# A nanobody against the strands of YqfC

The starting design was a 122-residue nanobody (VHH) that sat across a surface made mostly of strands on the Sporosarcina sporulation protein YqfC. All complexes here were modeled, and all binding outcomes are predictions drawn from them rather than measurements.

Target sequence: MKKLFALHPSITIDEFNSVRITGNYQLTTLTEQSVSLQTDDYALTIRGEDVTVLELTEQHVYISIIELTEVSIRHKPAEEKLYES

Starting binder sequence: QVQLQESGGGLVQPGGSLRLSCAASGFTIGPYIMYWVRQAPGEGREWVSVINRSGGVTYYADSVKGRFTIARDNVKNTLYLLMDSLKSDDTAVYYCAAVERRPDSYWAETHWGQGTQVTVSS

Structure prediction before any mutation:
Amino acid sequence: MKKLFALHPSITIDEFNSVRITGNYQLTTLTEQSVSLQTDDYALTIRGEDVTVLELTEQHVYISIIELTEVSIRHKPAEEKLYES
Amino acid sequence: QVQLQESGGGLVQPGGSLRLSCAASGFTIGPYIMYWVRQAPGEGREWVSVINRSGGVTYYADSVKGRFTIARDNVKNTLYLLMDSLKSDDTAVYYCAAVERRPDSYWAETHWGQGTQVTVSS
């Protein structure tokens, strides 16, 4: 059971045009064509033609994407350690 | 009328420091997510840093993390980039940007500044 004051980790794709992430996260990479971020357990990469952060708070990020081409979600704890070491 | 104007660029030696300012006129920066980007000659734009509306959430490109600090002063209507430990790879035109979200869509308009040149000579 999650704590009452923490947002549940989630990703919501609003058809082709936007992605919303809730819960703990950290933005790791931002380009015009991609954004990468981490939540507690997952690494996410989002790609498109024009990627823009529309909302940015400690537990919520909302991203606009033109021509979404990829959403990649990987479980990060073990795999990220292996690649980073 | 609505303008962002960067200043504070210049020629600096490696290891030096600069403070860039981005002053807004014709609008207030408070409701906007703001960015610094840079562009070296012949290259695409590279994101440097982003700051949320309150200034409480910031992020940096790996290439500048630990050396650069983004800050905003919503009372003075100005965005800043404090650059320390400068390297030749930091040479670029630096632009600030403000993102205006359309209220009824995912679409956003980005307002760009004019740019300020930073040159780190080695």
């Amino acid at each position: 059971m999650k704590k009452l004051f923490a947002l549940h980790p989630s990703i919501t794709i609003d058809e082709f045009n936007s992605v919303r992430i809730t819960g703990n996260y950290q933005l790791t990479t931002l380009t015009e064509q991609s954004v990468s971020l981490q939540t507690d357990d997952y690494a996410l990469t989002i790609r498109g033609e024009d990627v823009t952060v529309l909302e940015l708070t400690e537990q919520h990020v909302y991203i606009s994407i033109i021509e979404l081409t990829e959403v990649s979600i990987r479980h990060k704890p073990a795999e990220e350690k292996l690649y980073e070491s | 009328q609505v303008q962002l104007q960067e200043s504070g660029g210049g020629l600096v030696q490696p290891g030096g420091s600069l403070r860039l300012s981005c002053a807004a006129s014709g609008f207030t920066i408070g409701p906007y997510i703001m960015y610094w980007v840079r562009q070296a000659p012949g290259e695409g734009r590279e994101w440097v840093s982003v700051i949320n509306r309150s200034g409480g959430v910031t992020y940096y490109a790996d290439s500048v993390k630990g050396r650069f600090t983004i800050a905003r002063d919503n009372v003075k209507n100005t965005l800043y980039l404090l650059m320390d430990s400068l390297k030749s790879d930091d040479t670029a035109v630096y632009y600030c940007a403000a993102v205006e979200r359309r209220p009824d869509s995912y679409w956003a308009e980005t307002h760009w500044g004019q740019g300020t040149q930073v040159t780190v000579s080695s």

Numbering is sequential along each chain, not by an antibody scheme, and substitutions are always in the binder.

The target's Thr52 to Glu58 stretch ran through the interface. The binder's Tyr35, Arg53 and Asn52 hydrogen-bonded to its backbone at Val53, Leu54 and Leu56, respectively, while binder Ile33, Val50, Val57 and Val99 packed along it. Arg101 of CDR3 formed a salt bridge with target Glu55. Elsewhere, binder Tyr59, Trp47 and Arg45 engaged the target's Tyr25 to Glu32 segment.

## Aromatic side chains in CDR2 and CDR3

With Tyr59 to Trp and Trp107 to Phe, the binder was predicted to bind more tightly. Tyr59 had hydrogen-bonded to the backbone of target Tyr25 and Leu27. The larger indole kept the Leu27 bond and shifted its packing toward Thr29 and Leu30. Phe107 reached target Ile66, whereas Trp107 had held no steady contact. Either change in packing could have helped, and both substitutions entered the working design.

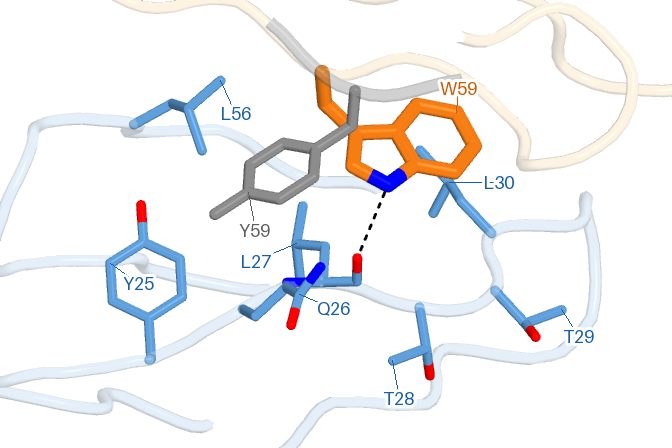
Tyr59 to Trp, with the old side chain gray, the new one orange, and target Tyr25 through Leu30 and Leu56 blue. Throughout, dashed lines are the polar contacts of just the one model drawn; the text goes by what most predictions agree on, which may be fewer bonds.

Against that working design, the variant with Trp59 to Met and Tyr106 to Phe was predicted to be the weaker binder. Met59 touched target Tyr25, Leu27 and Leu56 but made no backbone hydrogen bond. Tyr106 had rested on target Asn17 and made a backbone hydrogen bond with Ser64, while Phe106 only grazed Ser64. Both positions thus lost a polar contact, and neither substitution was kept.

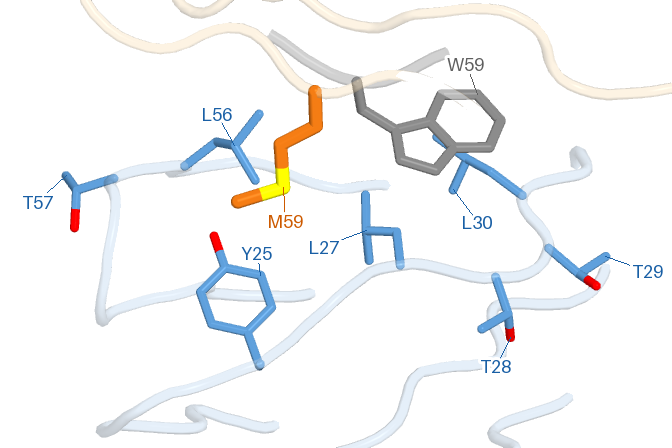
Trp59 to Met, among target Tyr25, Leu27, Leu30 and Leu56.

## Around the target's Leu54 and Glu55

Arg53 to Glu came with Glu100 to Arg, and the computed outcome was a large improvement. The contacts hardly explain it. Binder Arg53 by then only brushed target Leu54 and Glu55, and Glu53 found no steady partner. Arg100 skimmed target Leu54, where Glu100 had made no lasting contact. The redistributed charge may have suited the loops or the target's electrostatics, but that is conjecture. Both were carried forward.

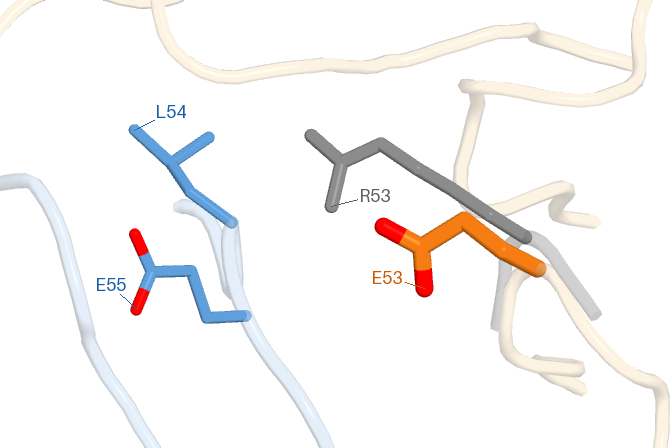
Arg53 to Glu, near target Leu54 and Glu55.

With Ile33 to Leu and Phe107 to Met, the modeled binder appeared to bind more tightly. Ile33 had covered target Leu54 and Glu55, and leucine, which branches farther from the backbone, extended that to Val53 and Leu56. Phe107 had only glancing contacts in the current model, whereas flexible Met107 settled on target Ile66. Fuller nonpolar packing is a plausible reason, and both joined the working design.

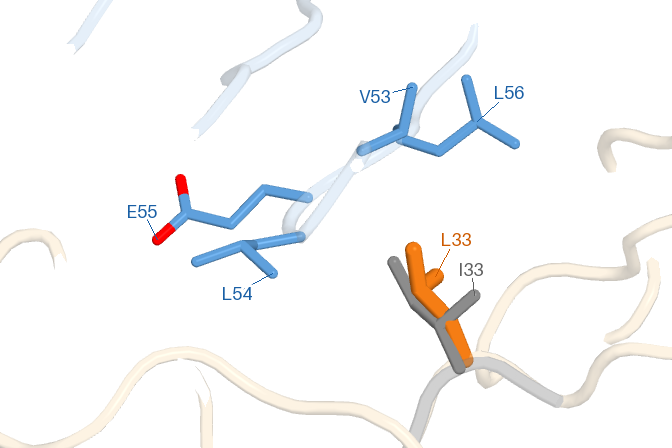
Ile33 to Leu, against target Val53 through Leu56.

## Polar contacts along the target's strand

The variant with Asn52 to Leu and Arg101 to His was predicted to be far weaker than the working design, and could not be placed on the target reliably. Leucine lacks the amide suited to Asn52's hydrogen bond with the backbone of target Leu56. Histidine, shorter and mostly neutral, seems a poor replacement for an arginine that had paired with target Glu55, hydrogen-bonded to Tyr62 and lain against Leu54 and Tyr62.

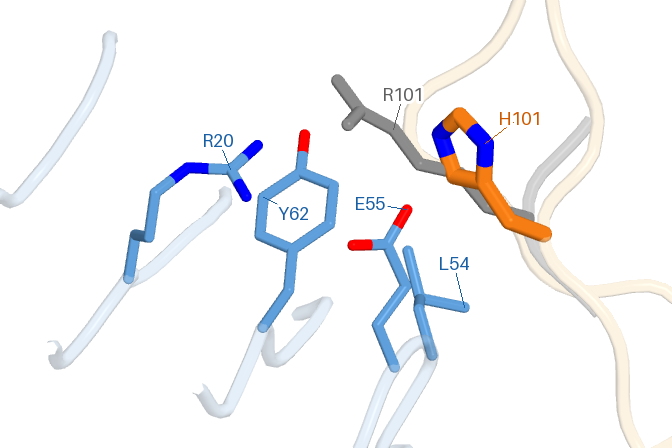
Arg101 to His, with target Arg20, Leu54, Glu55 and Tyr62.

Tyr35 to Glu was paired with Asn52 to Ser, and predicted binding declined. The hydrogen bonds to the backbone of target Val53 and Leu56 both disappeared, although Ser52 still touched Leu56. Binder Leu33 also lost its packing against target Val53, Leu54 and Glu55, suggesting that those bonds helped seat the neighboring hydrophobic side chain. The working design stayed as it was.

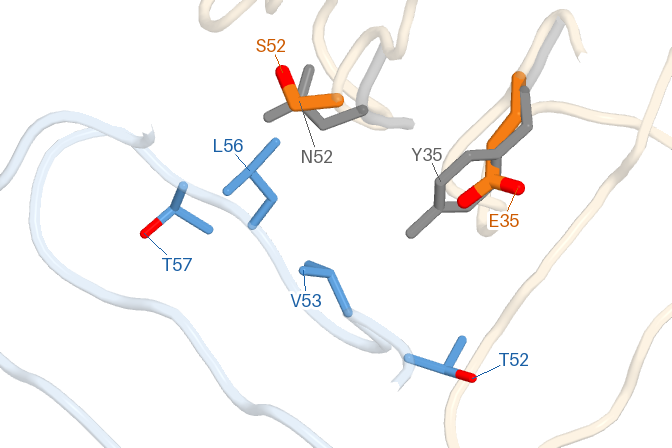
Asn52 to Ser and Tyr35 to Glu, beside target Thr52, Val53, Leu56 and Thr57.

With Asn52 to His and Arg101 to Val, the binder was expected to bind much less tightly. No trustworthy arrangement of the complex emerged, so the new contacts are unknown. Valine cannot form the salt bridge with target Glu55, and a histidine ring may fit poorly where asparagine met the Leu56 backbone. Neither was retained.

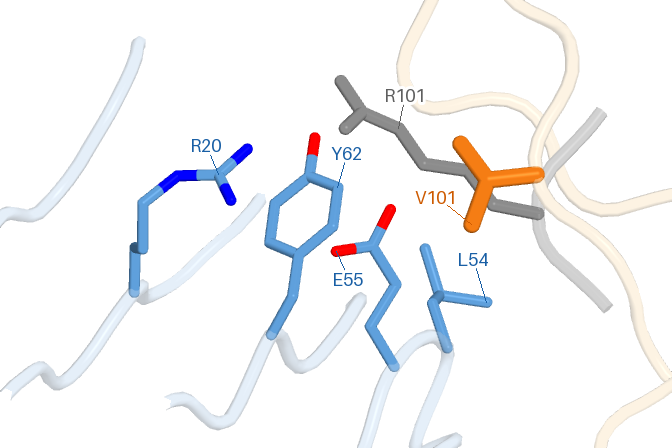
Arg101 to Val, with target Arg20, Leu54, Glu55 and Tyr62.

Compared with the working design, the Leu33 to Pro and Arg101 to Leu variant was also computed to be far weaker, its position on the target uncertain. Proline could have distorted CDR1 where Leu33 lay along the target strand. Leucine at 101 offered hydrocarbon but no charge for target Glu55.

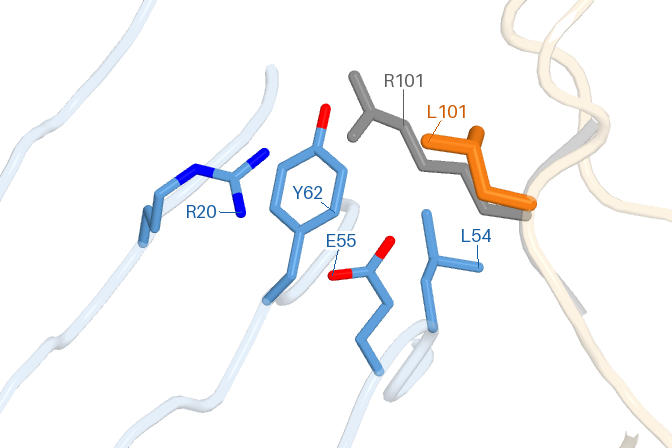
Arg101 to Leu, near target Arg20, Leu54, Glu55 and Tyr62.

## Around the target's Leu56 and the CDR3 flank

Val57 to Met and Met107 to Asn were made together, and the predicted result was a decline. Met57 covered the same target residues as valine, Leu56 through Glu58. Asn107 gave up target Ile66 and only brushed Leu54. That lost hydrophobic contact is the likelier cause, though the pair was not separated, and both were dropped.

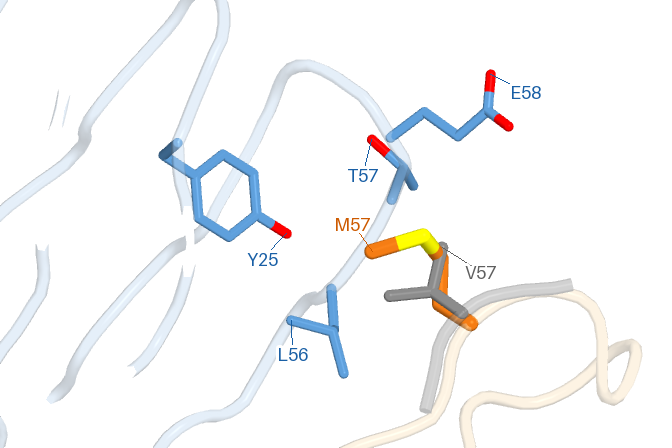
Val57 to Met, beside target Tyr25 and Leu56 through Glu58.

With Leu33 to Tyr and Ser105 to Leu, predicted binding was much weaker, and the model gave no dependable binding mode. Leu33 had fitted along target Val53 through Leu56, while Ser105 had scarcely reached Tyr62. Both replacements were bulkier, so crowding is possible at either site. The working design was unchanged.

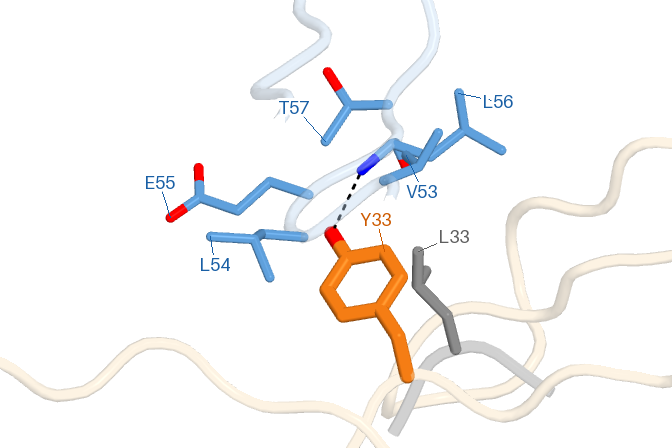
Leu33 to Tyr, with target Val53 through Thr57.

The Asn52 to Thr and Ser105 to Arg variant was predicted to bind far more weakly than the working design. Thr52 still lay against target Leu56 but lacked the backbone hydrogen bond, and binder Leu33 lost its contact with the same residue. Arg105 found no stable partner. Contacts gained elsewhere apparently did not make up for the looser fit around target Leu56.

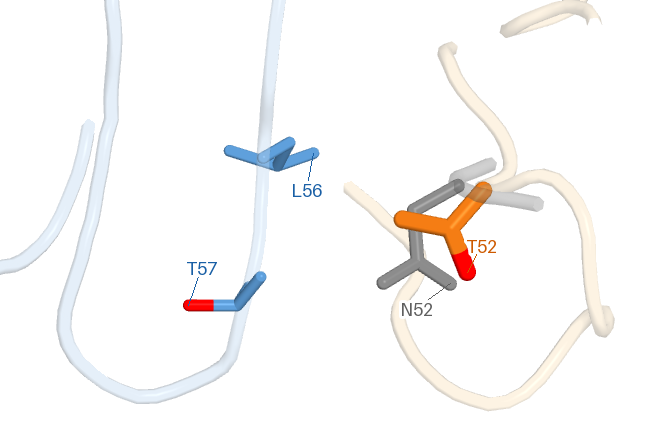
Asn52 to Thr, next to target Leu56 and Thr57.

## The Leu27 and Leu54 patches of the target

Leu33 to Asn was combined with Trp59 to Tyr, and computed binding fell sharply. Asn33 exchanged broad packing for a hydrogen bond to the backbone of target Leu54, probably a poor trade on so nonpolar a patch. Tyr59 moved from target Thr29 and Leu30 toward Tyr25 and Gln26, and binder Trp47 and Ala108 lost packing too. The pair was set aside.

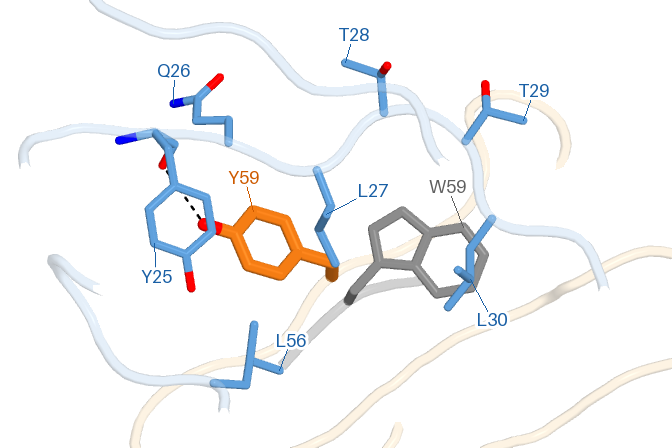
Trp59 to Tyr, along target Tyr25 through Leu30, with Leu56.

With Glu53 to Val and Val99 to Leu, the binder was predicted to bind about as tightly as before. Binder position 53 made little or no contact in either form, which suggests that glutamate itself was not essential there. Leu99 rested against target Leu54, which valine had only grazed, but the pair brought no net gain and was not adopted.

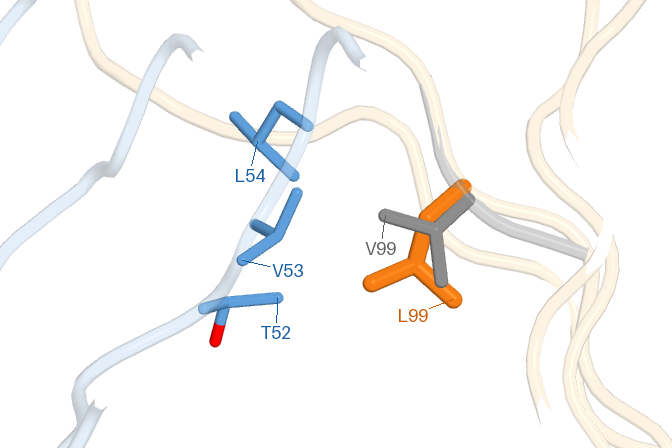
Val99 to Leu, beside target Thr52, Val53 and Leu54.

Relative to the working design, the Trp59 to Tyr and Arg101 to Tyr variant was modeled as much weaker. Tyr59 retained only target Leu27. Tyr101 still lay against target Leu54, Glu55 and Tyr62, but without the salt bridge or hydrogen bond, and binder Tyr106 and Ala108 lost their contacts. Filling the space at 101 may not be enough to hold CDR3 in place.

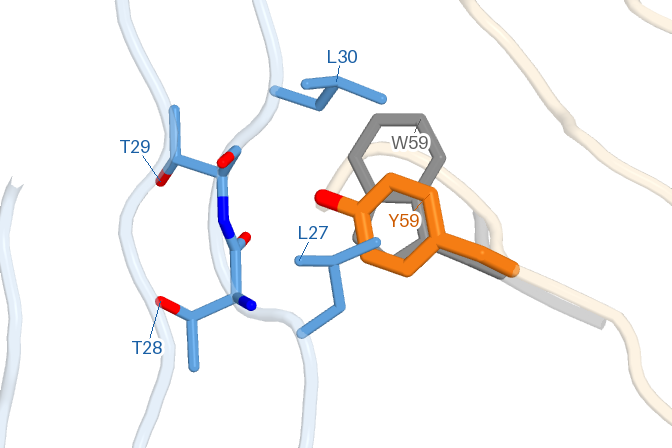
Trp59 to Tyr, against target Leu27 through Leu30.

Trp59 to Tyr was then made with Tyr106 to Leu, and the prediction was a decline. This time Tyr59 kept tryptophan's packing and hydrogen-bonded to the target backbone at Leu30, where Trp59 in the working design used Thr28. Leu106 lost the contact with target Asn17 and the bond with Ser64, and binder Arg101 lost its hydrogen bond to Tyr62. That points tentatively to CDR3. Neither substitution was kept.

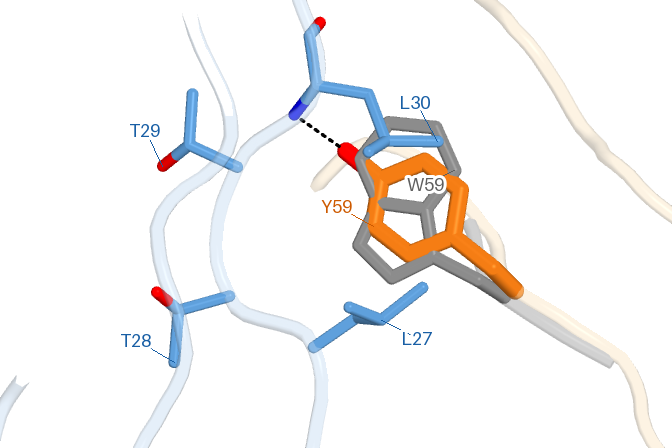
Trp59 to Tyr, with target Leu27, Thr28, Thr29 and Leu30.

## The target's Glu55, Tyr62 and nearby backbone

With Trp59 to Val and Arg101 to Asn, the modeled binder appeared to bind far less tightly than the working design. Val59 reached target Leu27 and Leu56 but not Thr29 or Leu30. Asn101 touched target Leu54 and hydrogen-bonded to Glu55, but no longer reached Tyr62. A neutral hydrogen bond may be an inadequate substitute for the ion pair.

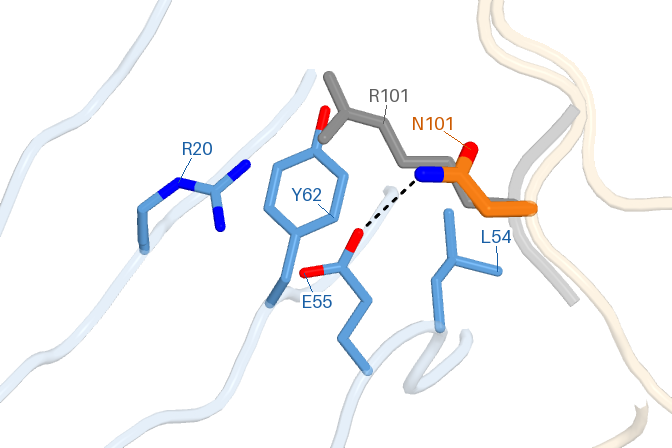
Arg101 to Asn, among target Arg20, Leu54, Glu55 and Tyr62.

The related variant, Trp59 to Met with Arg101 to Asn, was likewise predicted to be far weaker and was discarded. Asn101 behaved as before, and Met59 lay on target Tyr25, Leu27 and Leu56 without a hydrogen bond. Removing arginine took a positive charge away from target Arg20, but any relief from repulsion was evidently outweighed.

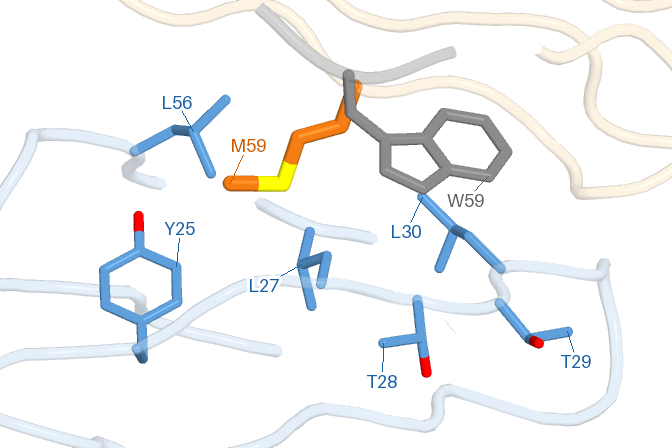
Trp59 to Met, with target Tyr25, Leu27 through Leu30, and Leu56.

Tyr35 to Phe came with Arg101 to Ile, and expected binding dropped steeply. Phe35 still met target Val53 but had no hydroxyl to bond to its backbone. Ile101 packed against target Leu54, Glu55 and Tyr62 with no polar interactions, and binder Tyr106 and Ala108 disengaged. Nonpolar contact alone seemed insufficient, and the working design stood.

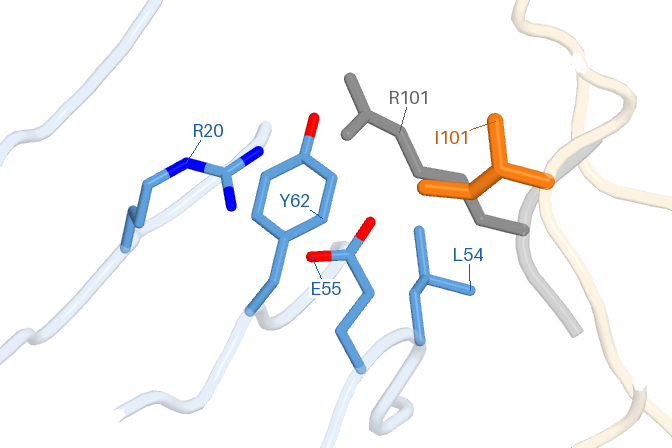
Arg101 to Ile, beside target Arg20, Leu54, Glu55 and Tyr62.

With Tyr35 to Ile and Asn52 to Gln, the binder was predicted to bind much less tightly. Gln52 preserved the hydrogen bond to the backbone of target Leu56, though not the packing, and Ile35 made no lasting contact. Binder Leu33 and Trp59 lost some packing while Trp47 found new partners, hinting that the nanobody had shifted. Neither substitution was carried forward.

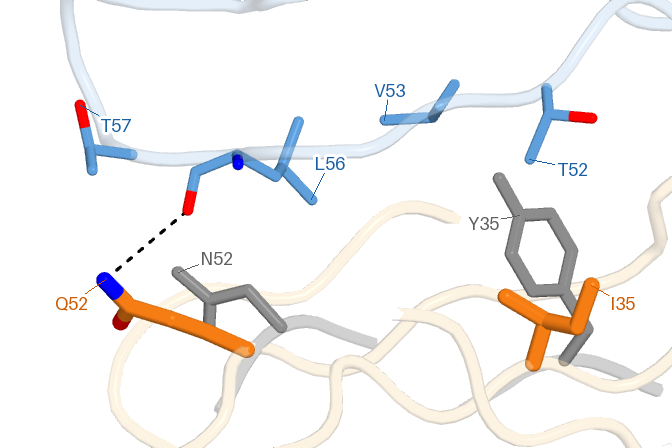
Asn52 to Gln and Tyr35 to Ile, with target Thr52, Val53, Leu56 and Thr57.

## The whole interface

The best design overall was the fourth variant, which differed from the start by Ile33 to Leu, Arg53 to Glu, Tyr59 to Trp, Glu100 to Arg and Trp107 to Met. It was predicted to bind far better than the starting design, with a confidently modeled interface.

Final binder sequence: QVQLQESGGGLVQPGGSLRLSCAASGFTIGPYLMYWVRQAPGEGREWVSVINESGGVTWYADSVKGRFTIARDNVKNTLYLLMDSLKSDDTAVYYCAAVRRRPDSYMAETHWGQGTQVTVSS

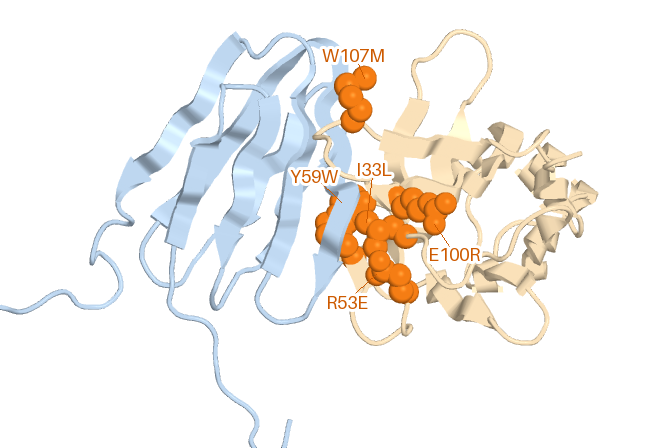
The final complex, with the target pale blue, the binder pale orange and the side chains that differ from the start as orange spheres.

Because substitutions came in pairs, preferences at single positions are inferences. The predictions favor a binder that meets the target's Val53 to Leu56 strand with both hydrogen bonds and nonpolar packing: Tyr35 and Asn52 for the backbone, and Leu33 lying along it. They favor arginine at binder position 101, long enough to cover target Leu54 and Tyr62 and charged to pair with Glu55. Every variant that replaced it fared far worse.

Around that core, the predictions favor the binder's large Trp59 on target Leu27 through Leu30, Tyr106 by target Asn17 and Ser64, and a hydrophobic side chain such as Met107 on target Ile66. The binder's Glu53 and Arg100 were favored as a pair for unclear reasons, though valine at 53 was tolerated alongside leucine at 99. The models argue against trading the polar anchors for packing alone, resizing Asn52, shrinking Trp59, or putting proline, a polar residue or an aromatic ring at binder position 33.